Reading a nanobody interface on a Paenibacillus helix-turn-helix protein

The starting design is a 122-residue nanobody that sits across helices and adjoining loops of its target, a helix-turn-helix domain-containing protein from Paenibacillus. All structures and binding effects here are computed by a model, not measured.

Target: MNGTEFGAYLKQLRKRKGLTMMDVKDLCGISTPYMSQLETGYKGVLPSPEILRKLSAALGVTHIGMMIKAGHVTEDEVLTMRREHGIYD

Starting nanobody: EVQLQASGGGLVQAGGSLRLSCAASGSSFSILKTAWYRQSPGKERELVAKSVAGRTRYADSVKGRFTISNDAAKNTVDLQMNSLKPEDTAVYYCNALARLRYYGITTNELVWGQGTQVTVSS

Backbone model:
């Protein structure tokens, strides 16, 4: 996903969970200005894996799933690693 | 699956008190956020009170009169409503963001309870 697409994904997910940006701050410590920048795709900066761990926990999705959506890893990379360990889906 | 059931509504005179309860049921869950909303006829549903990570927040119209709290013995989230006014007349709804454990995977689910009617007479 590009930064704008990822930001829209975050906003939609947050709203589906019934959370304000302040609620996200209360749950995981991410400031409301920074959360707003992420949701709008401001500057296109890719959130760090640590930030994504906080967001995924607050929003109730897997960290690795959010890492894929943000572009830190690809789905192919994850599937290849699973095959190397004998995990077939 | 988590289900919520709101109860405790009724008819009360102005200046009186009511305690609403929101009971959560299901297996292998915990609660991340709870909230009470209300809806009067012809109006949109509005937030009354919420609790997130131990922090409580209230609508300006109910501050100092309403208190949201947990009752661990009953596994409920309660809304104590004091000094009730006719303007508080509404259907009250609770919701919760529940963290569920599902086949070793944790997910968060937003769950709504059915409404309970509160009527405050003059």
């Amino acid at each position: 996903m590009n930064g704008t697409e990822f930001g829209a994904y975050l906003k939609q997910l947050r709203k589906r969970k019934g959370l304000t940006m302040m609620d996200v701050k209360d749950l995981c410590g991410i400031s409301t200005p920074y959360m707003s920048q992420l949701e709008t795709g401001y500057k296109g900066v890719l959130p760090s894996p640590e930030i994504l761990r906080k967001l995924s926990a607050a929003l109730g999705v897997t960290h690795i799933g959010m890492m894929i959506k943000a572009g830190h890893v690809t789905e192919d990379e994850v599937l290849t690693m699973r095959r190397e360990h004998g995990i077939y889906d | 699956e988590v289900q919520l059931q709101a109860s405790g509504g009724g008819l009360v005179q102005a200046g009186g008190s009511l305690r609403l309860s929101c009971a959560a049921s299901g297996s292998s869950f915990s609660i991340l956020k709870t909230a009470w909303y209300r809806q009067s006829p012809g109006k949109e549903r509005e937030l009354v009170a919420k609790s997130v990570a131990g922090r409580t927040r209230y609508a300006d119209s109910v501050k100092g009169r309403f208190t949201i709290s947990n009752d661990a013995a009953k596994n409920t989230v309660d809304l104590q409503m004091n000094s009730l006014k006719p303007e508080d007349t509404a259907v009250y709804y609770c919701n919760a963001l529940a963290r569920l454990r599902y086949y070793g995977i944790t997910t968060n689910e937003l769950v709504w309870g059915q409404g309970t009617q509160v009527t405050v007479s003059s």

Numbering runs sequentially along each chain, with no antibody scheme. The binder's CDR2 meets an acidic patch: Lys50 pairs with target Asp23, Arg55 and Arg57 pair with target Asp26, and Val52 rests against both aspartates. From CDR1, Lys33 reaches target Asp23 and Gly18. CDR3 covers target Lys17, Leu19 and the stretch from Ala57 to Gly60.

Round 1. L97D replaces a CDR3 leucine lying against target Lys17 and Leu19. The change is predicted to impair binding severely and is dropped. The model finds no reliable placement, probably because a short, charged aspartate cannot reproduce leucine's nonpolar fit.

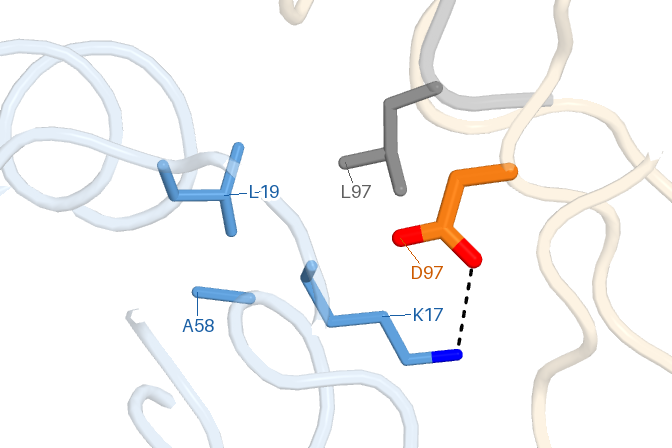
L97D beside target Lys17, Leu19 and Ala58, with the old side chain gray, the new one orange and target residues blue. In every panel, a dashed line is a polar contact in that particular model; the description keeps to bonds found in a majority of the models.

Round 2. I31L in CDR1 and I105Y in CDR3 alter residues with no lasting target contact. The modelled interaction gets stronger, and this becomes the current lead. Neither new side chain touches the target consistently, so the contacts leave the gain unexplained.

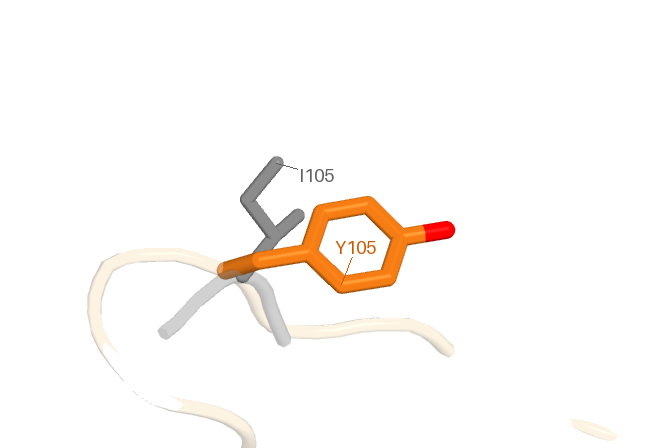
I105Y, with no target residue near enough to draw.

Round 3. L97F comes with N108D. Binder Leu97 rests on target Lys17 and Leu19, while CDR3's Asn108 hydrogen-bonds to target Lys17, Ala57 and Ala58 and lies against Leu59 and Gly60. The pair is computed to be highly unfavorable and is discarded. No dependable pose emerges. The ring may be too bulky, or aspartate may fail because its side chain cannot donate hydrogen bonds as asparagine's does.

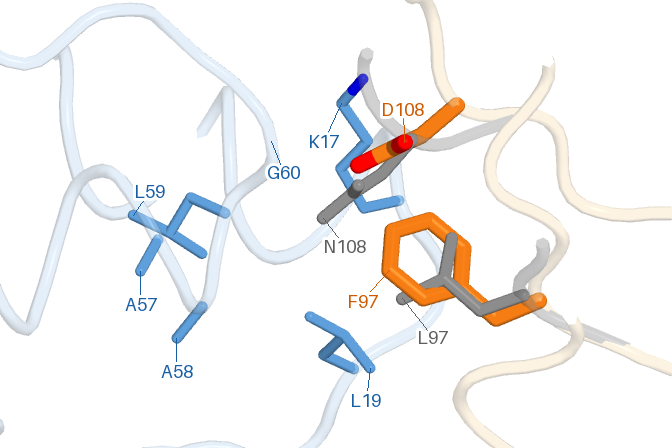
N108D and L97F with target Lys17, Leu19 and Ala57 through Gly60.

Round 4. V52I enlarges the valine touching target Asp23, Asp26 and Leu27, and L97K swaps the leucine beside target Lys17 and Leu19. By the model, this variant is far less likely to bind, so the current lead stands. Its placement is uncertain. Losing leucine's fit is again a plausible cause, though isoleucine could also crowd the helix.

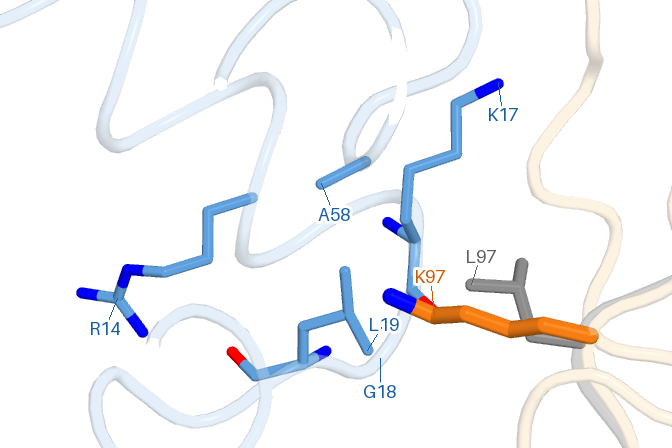
L97K laid onto the earlier pose, near target Arg14, Lys17 and Leu19.

Round 5. K33L, L97P, R99Q and T107H arrive together. Binder Lys33 engages target Gly18 and Asp23, Leu97 covers target Lys17 and Leu19, Arg99 bonds to the target's Ala57 backbone, and Thr107 grazes target Lys17 and Gly60. Predicted binding falls sharply, and none is kept. With no convincing pose, blame is hard to assign, but leucine cannot make lysine's polar contacts and proline may distort the base of CDR3.

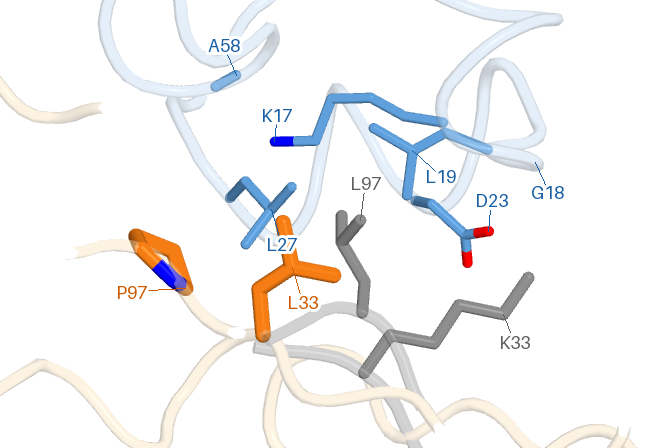
K33L and L97P near target Lys17, Gly18, Leu19 and Asp23.

Round 6. L110V shortens a CDR3 side chain that leans on target Lys17. The modelled interaction gets weaker, so leucine stays. Valine still reaches Lys17, while binder Lys33 stops packing against target Asp23. The shorter, branched side chain may shift how the nanobody sits.

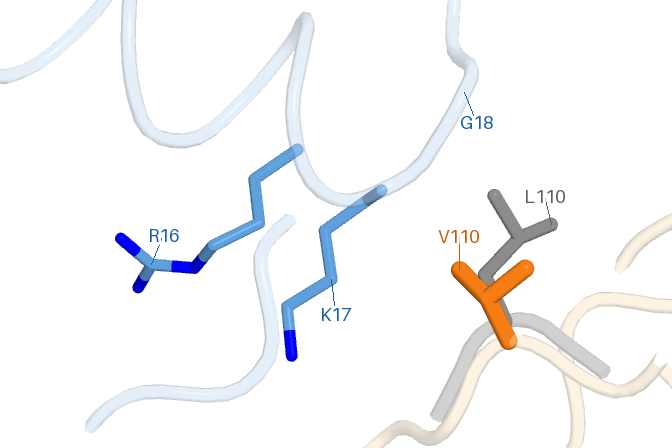
L110V next to target Arg16, Lys17 and Gly18.

Round 7. K33R, V52N, T107L and N108W span all three binder loops. Lys33 and Val52 meet the region around target Asp23, Thr107 skims target Lys17 and Gly60, and Asn108 bonds to target Lys17, Ala57 and Ala58. The set is computed to be strongly unfavorable and is rejected. The model cannot place it reliably. Tryptophan might not fit asparagine's space, but any of these changes could contribute.

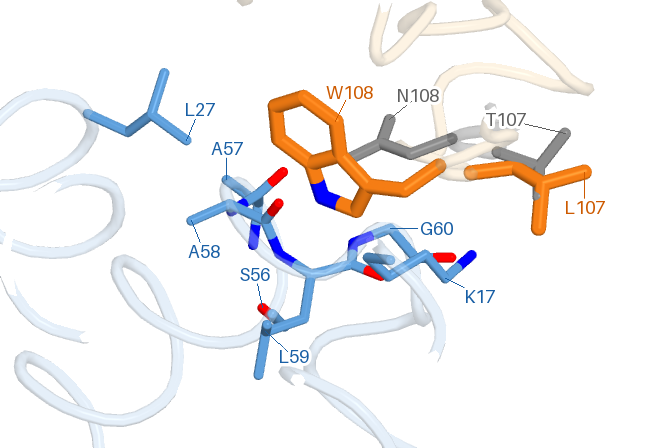
N108W and T107L overlaid on the earlier pose, with target Lys17 and Ser56 through Gly60.

Round 8. A53D changes a CDR2 alanine that sits against target Asp26. It is predicted to impair binding greatly, and alanine is retained. No trustworthy pose results. This spot probably has little room beyond a methyl group, and a carboxylate beside Asp26 would add charge repulsion.

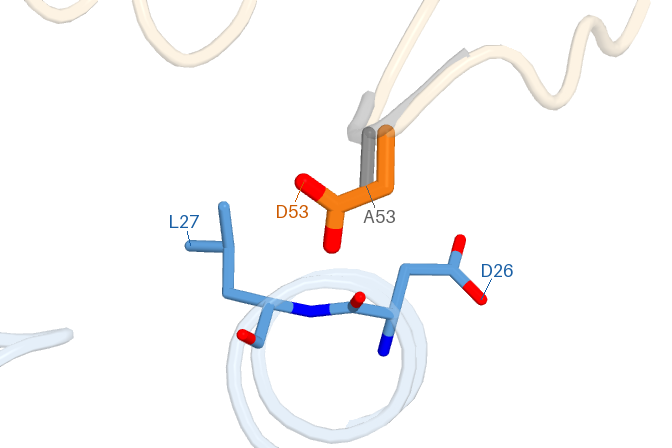
A53D laid onto the earlier pose beside target Asp26 and Leu27.

Round 9. S28V and S30G in CDR1, T56I in CDR2 and L100F in CDR3 all replace residues without persistent target contacts. The combination is predicted to improve binding and becomes the current lead. The new residues make no steady contact either, but binder Tyr105 now rests on target Thr62, and Asn108 gains a hydrogen bond to target Lys17. Meanwhile, binder Lys33 lets go of target Asp23, and Arg99 loses its bond to target Ala57. The loops may have settled differently, though no single change can be credited.

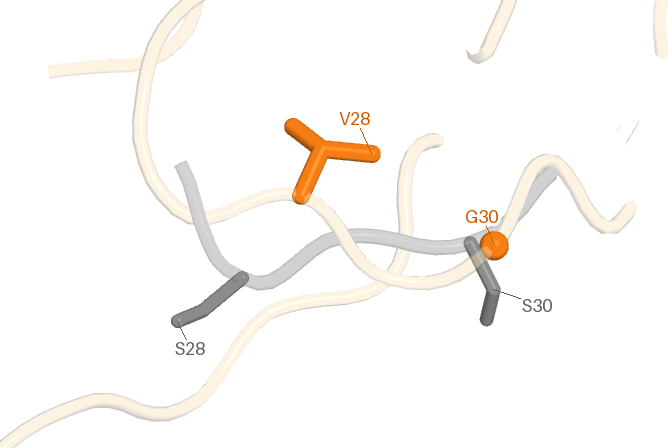
S28V and S30G, with no target residue within drawing distance.

Round 10. K33M and N108T replace the lysine contacting target Gly18 and Leu19 and the asparagine bonded to target Lys17 and Ala58. The modelled interaction gets much weaker, and both are dropped. Methionine only brushes Gly18 and Leu19. Threonine keeps the Lys17 bonds and touches target Gly60, but misses Ala58. Losing hydrogen bonds to the target backbone at both sites is the likely cost.

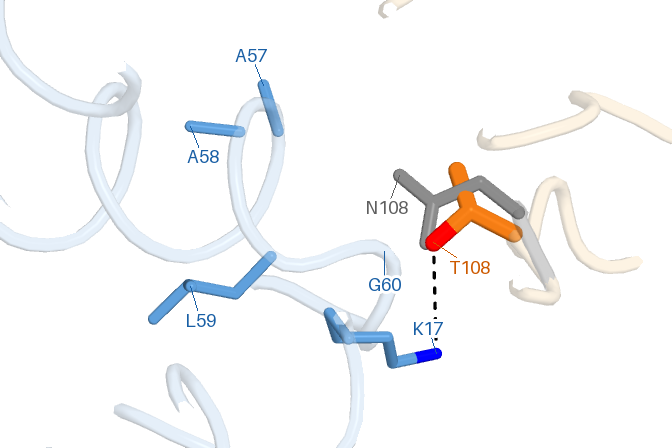
N108T with target Lys17 and Ala57 through Gly60.

Round 11. Y102R exchanges a CDR3 tyrosine that has no regular contact with the target. The model makes this variant more likely to bind, and it takes over as the current lead. Arginine finds no steady partner either, so direct contacts offer no explanation.

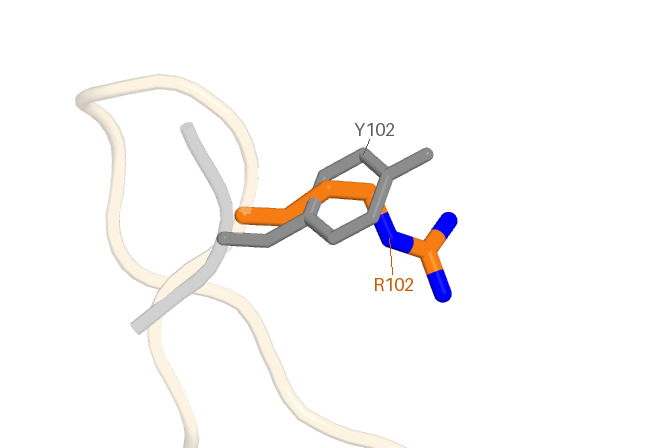
Y102R, with no target residue close enough to show.

Round 12. K33M alone replaces the lysine that bonds to the target's Gly18 backbone and lies along Leu19. It is computed to be unfavorable, so lysine remains. Methionine makes only glancing contact with target Lys17, Gly18, Leu19 and Asp23, although binder Leu32 now meets target Leu27. The missing hydrogen bond probably matters. The larger loss in round 10 suggests that N108T carries its own cost, though the backgrounds differ.

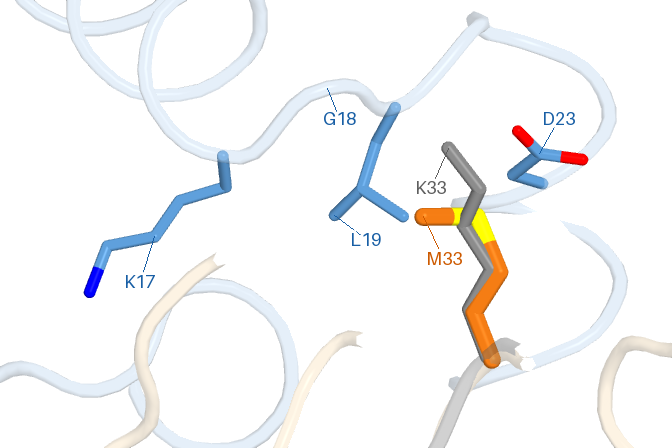
K33M among target Lys17, Gly18, Leu19 and Asp23.

Round 13. This round combines K50N, V52Y, R57F and T107W. Binder Lys50 pairs with target Asp23, Arg57 bridges target Asp23 and Asp26, Val52 nestles against the same helix, and Thr107 now bonds to the target's Gly60 backbone. The variant is much less likely to bind, by the model, and is set aside. It has no well-defined pose, plausibly because salt bridges disappear while large rings crowd the interface.

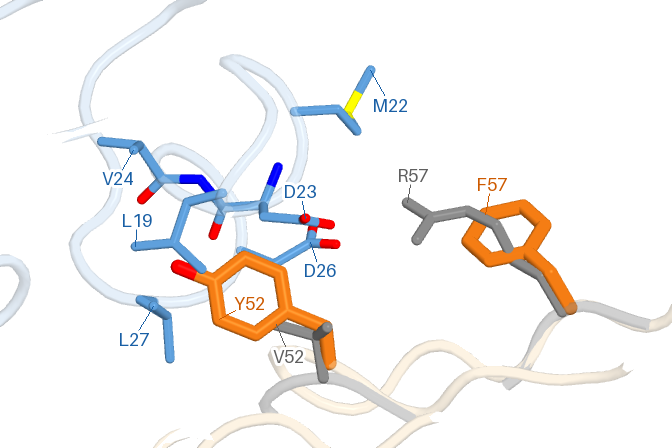
V52Y and R57F superimposed on the earlier pose, near target Asp23, Asp26 and Leu27.

Round 14. V52G, A53T and R57L alter CDR2 residues gathered around target Asp26, while T107D replaces the threonine bonded to target Gly60. Together they are predicted to impair binding heavily, leaving the current lead unchanged. The model settles on no clear arrangement. Lost packing and lost charge pairing are reasonable suspects, but the effects cannot be separated.

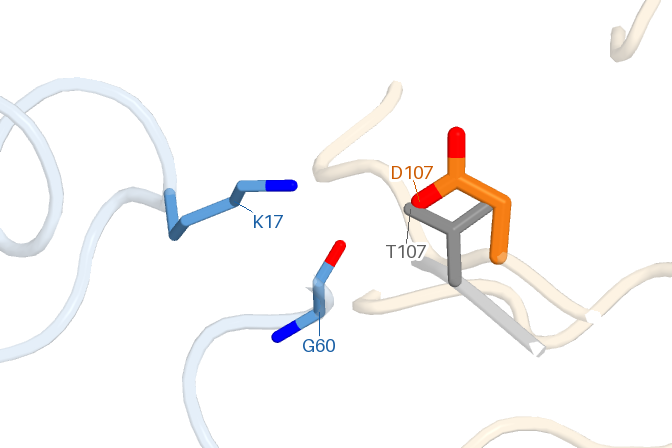
T107D laid onto the earlier pose with target Lys17 and Gly60.

Round 15. L32Y changes a CDR1 leucine that lightly touches target Leu27 and Ala58. The modelled interaction becomes far weaker, and leucine is kept. Tyrosine makes no stable target contact. Such faint lost contacts hardly explain the drop, so the ring may instead disturb the loop carrying binder Lys33.

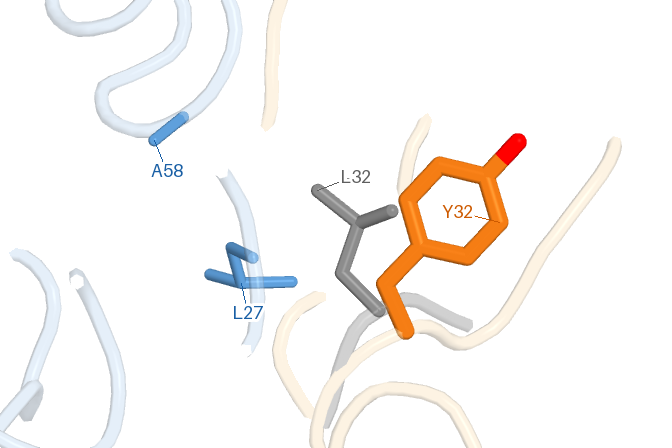
L32Y near target Leu27 and Ala58.

Round 16. K33Y, A53R, N108W and E109Y are made together. Binder Lys33 contacts target Gly18 and Leu19, Ala53 touches target Asp26, Asn108 bonds to target Lys17 and Ala58, and CDR3's Glu109 just reaches target Lys17. The result is computed to be very unfavorable and is not carried forward. The nanobody adopts a different pose: Tyr33 meets target Pro49 and Met67, Arg53 touches target Glu77 and pairs with Glu84, and Trp108 lies on target Ile64 and Met81. Binder Tyr109 has no steady partner. The move suggests that the original site no longer fits.

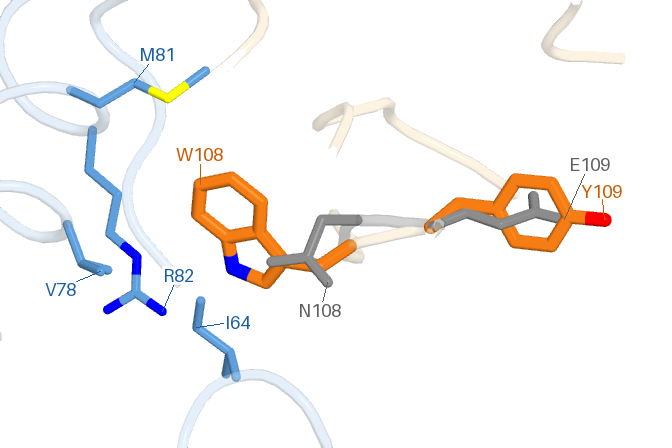
N108W and E109Y, with the old binder laid onto the new pose near target Ile64, Val78, Met81 and Arg82.

The best design overall is the one from round 11, carrying S28V, S30G, I31L, T56I, L100F, Y102R and I105Y. Its predicted binding is far better than the starting design's, with moderate confidence in the modelled interface.

Final nanobody: EVQLQASGGGLVQAGGSLRLSCAASGSVFGLLKTAWYRQSPGKERELVAKSVAGRIRYADSVKGRFTISNDAAKNTVDLQMNSLKPEDTAVYYCNALARFRRYGYTTNELVWGQGTQVTVSS

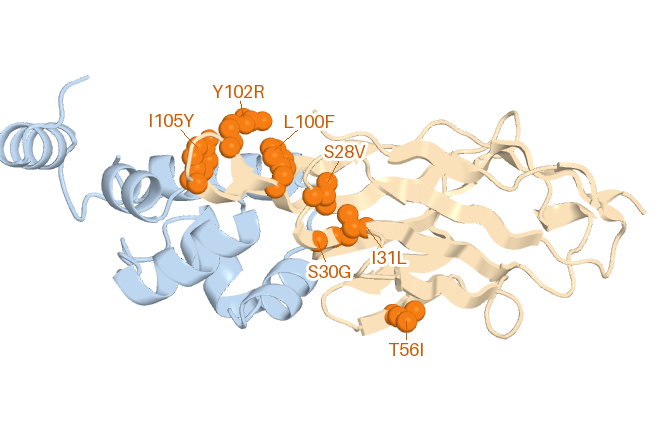
The whole final complex, with the target pale blue, the binder pale orange and side chains that differ from the start as orange spheres.

The predictions favor a binder that meets target Asp23 and Asp26 with positive side chains (Lys50, Arg55 and Arg57) surrounding small nonpolar ones (Val52 and Ala53). They favor leucines at binder positions 97 and 110 against target Lys17, and hydrogen bonds from binder Lys33, Thr107 and Asn108 to the target backbone at Gly18, Gly60 and Ala58, respectively. Binder Tyr105 adds an aromatic contact with target Thr62.

Single changes support keeping binder Leu32, Lys33, Ala53, Leu97 and Leu110, while the case for the other interface residues rests on contacts and combined changes. The predictions disfavor aspartate at 53 or 97, tyrosine at 32, and replacing several contact residues at once. Every predicted gain comes from changing loop positions that had no steady target contact, while leaving the central residues in place.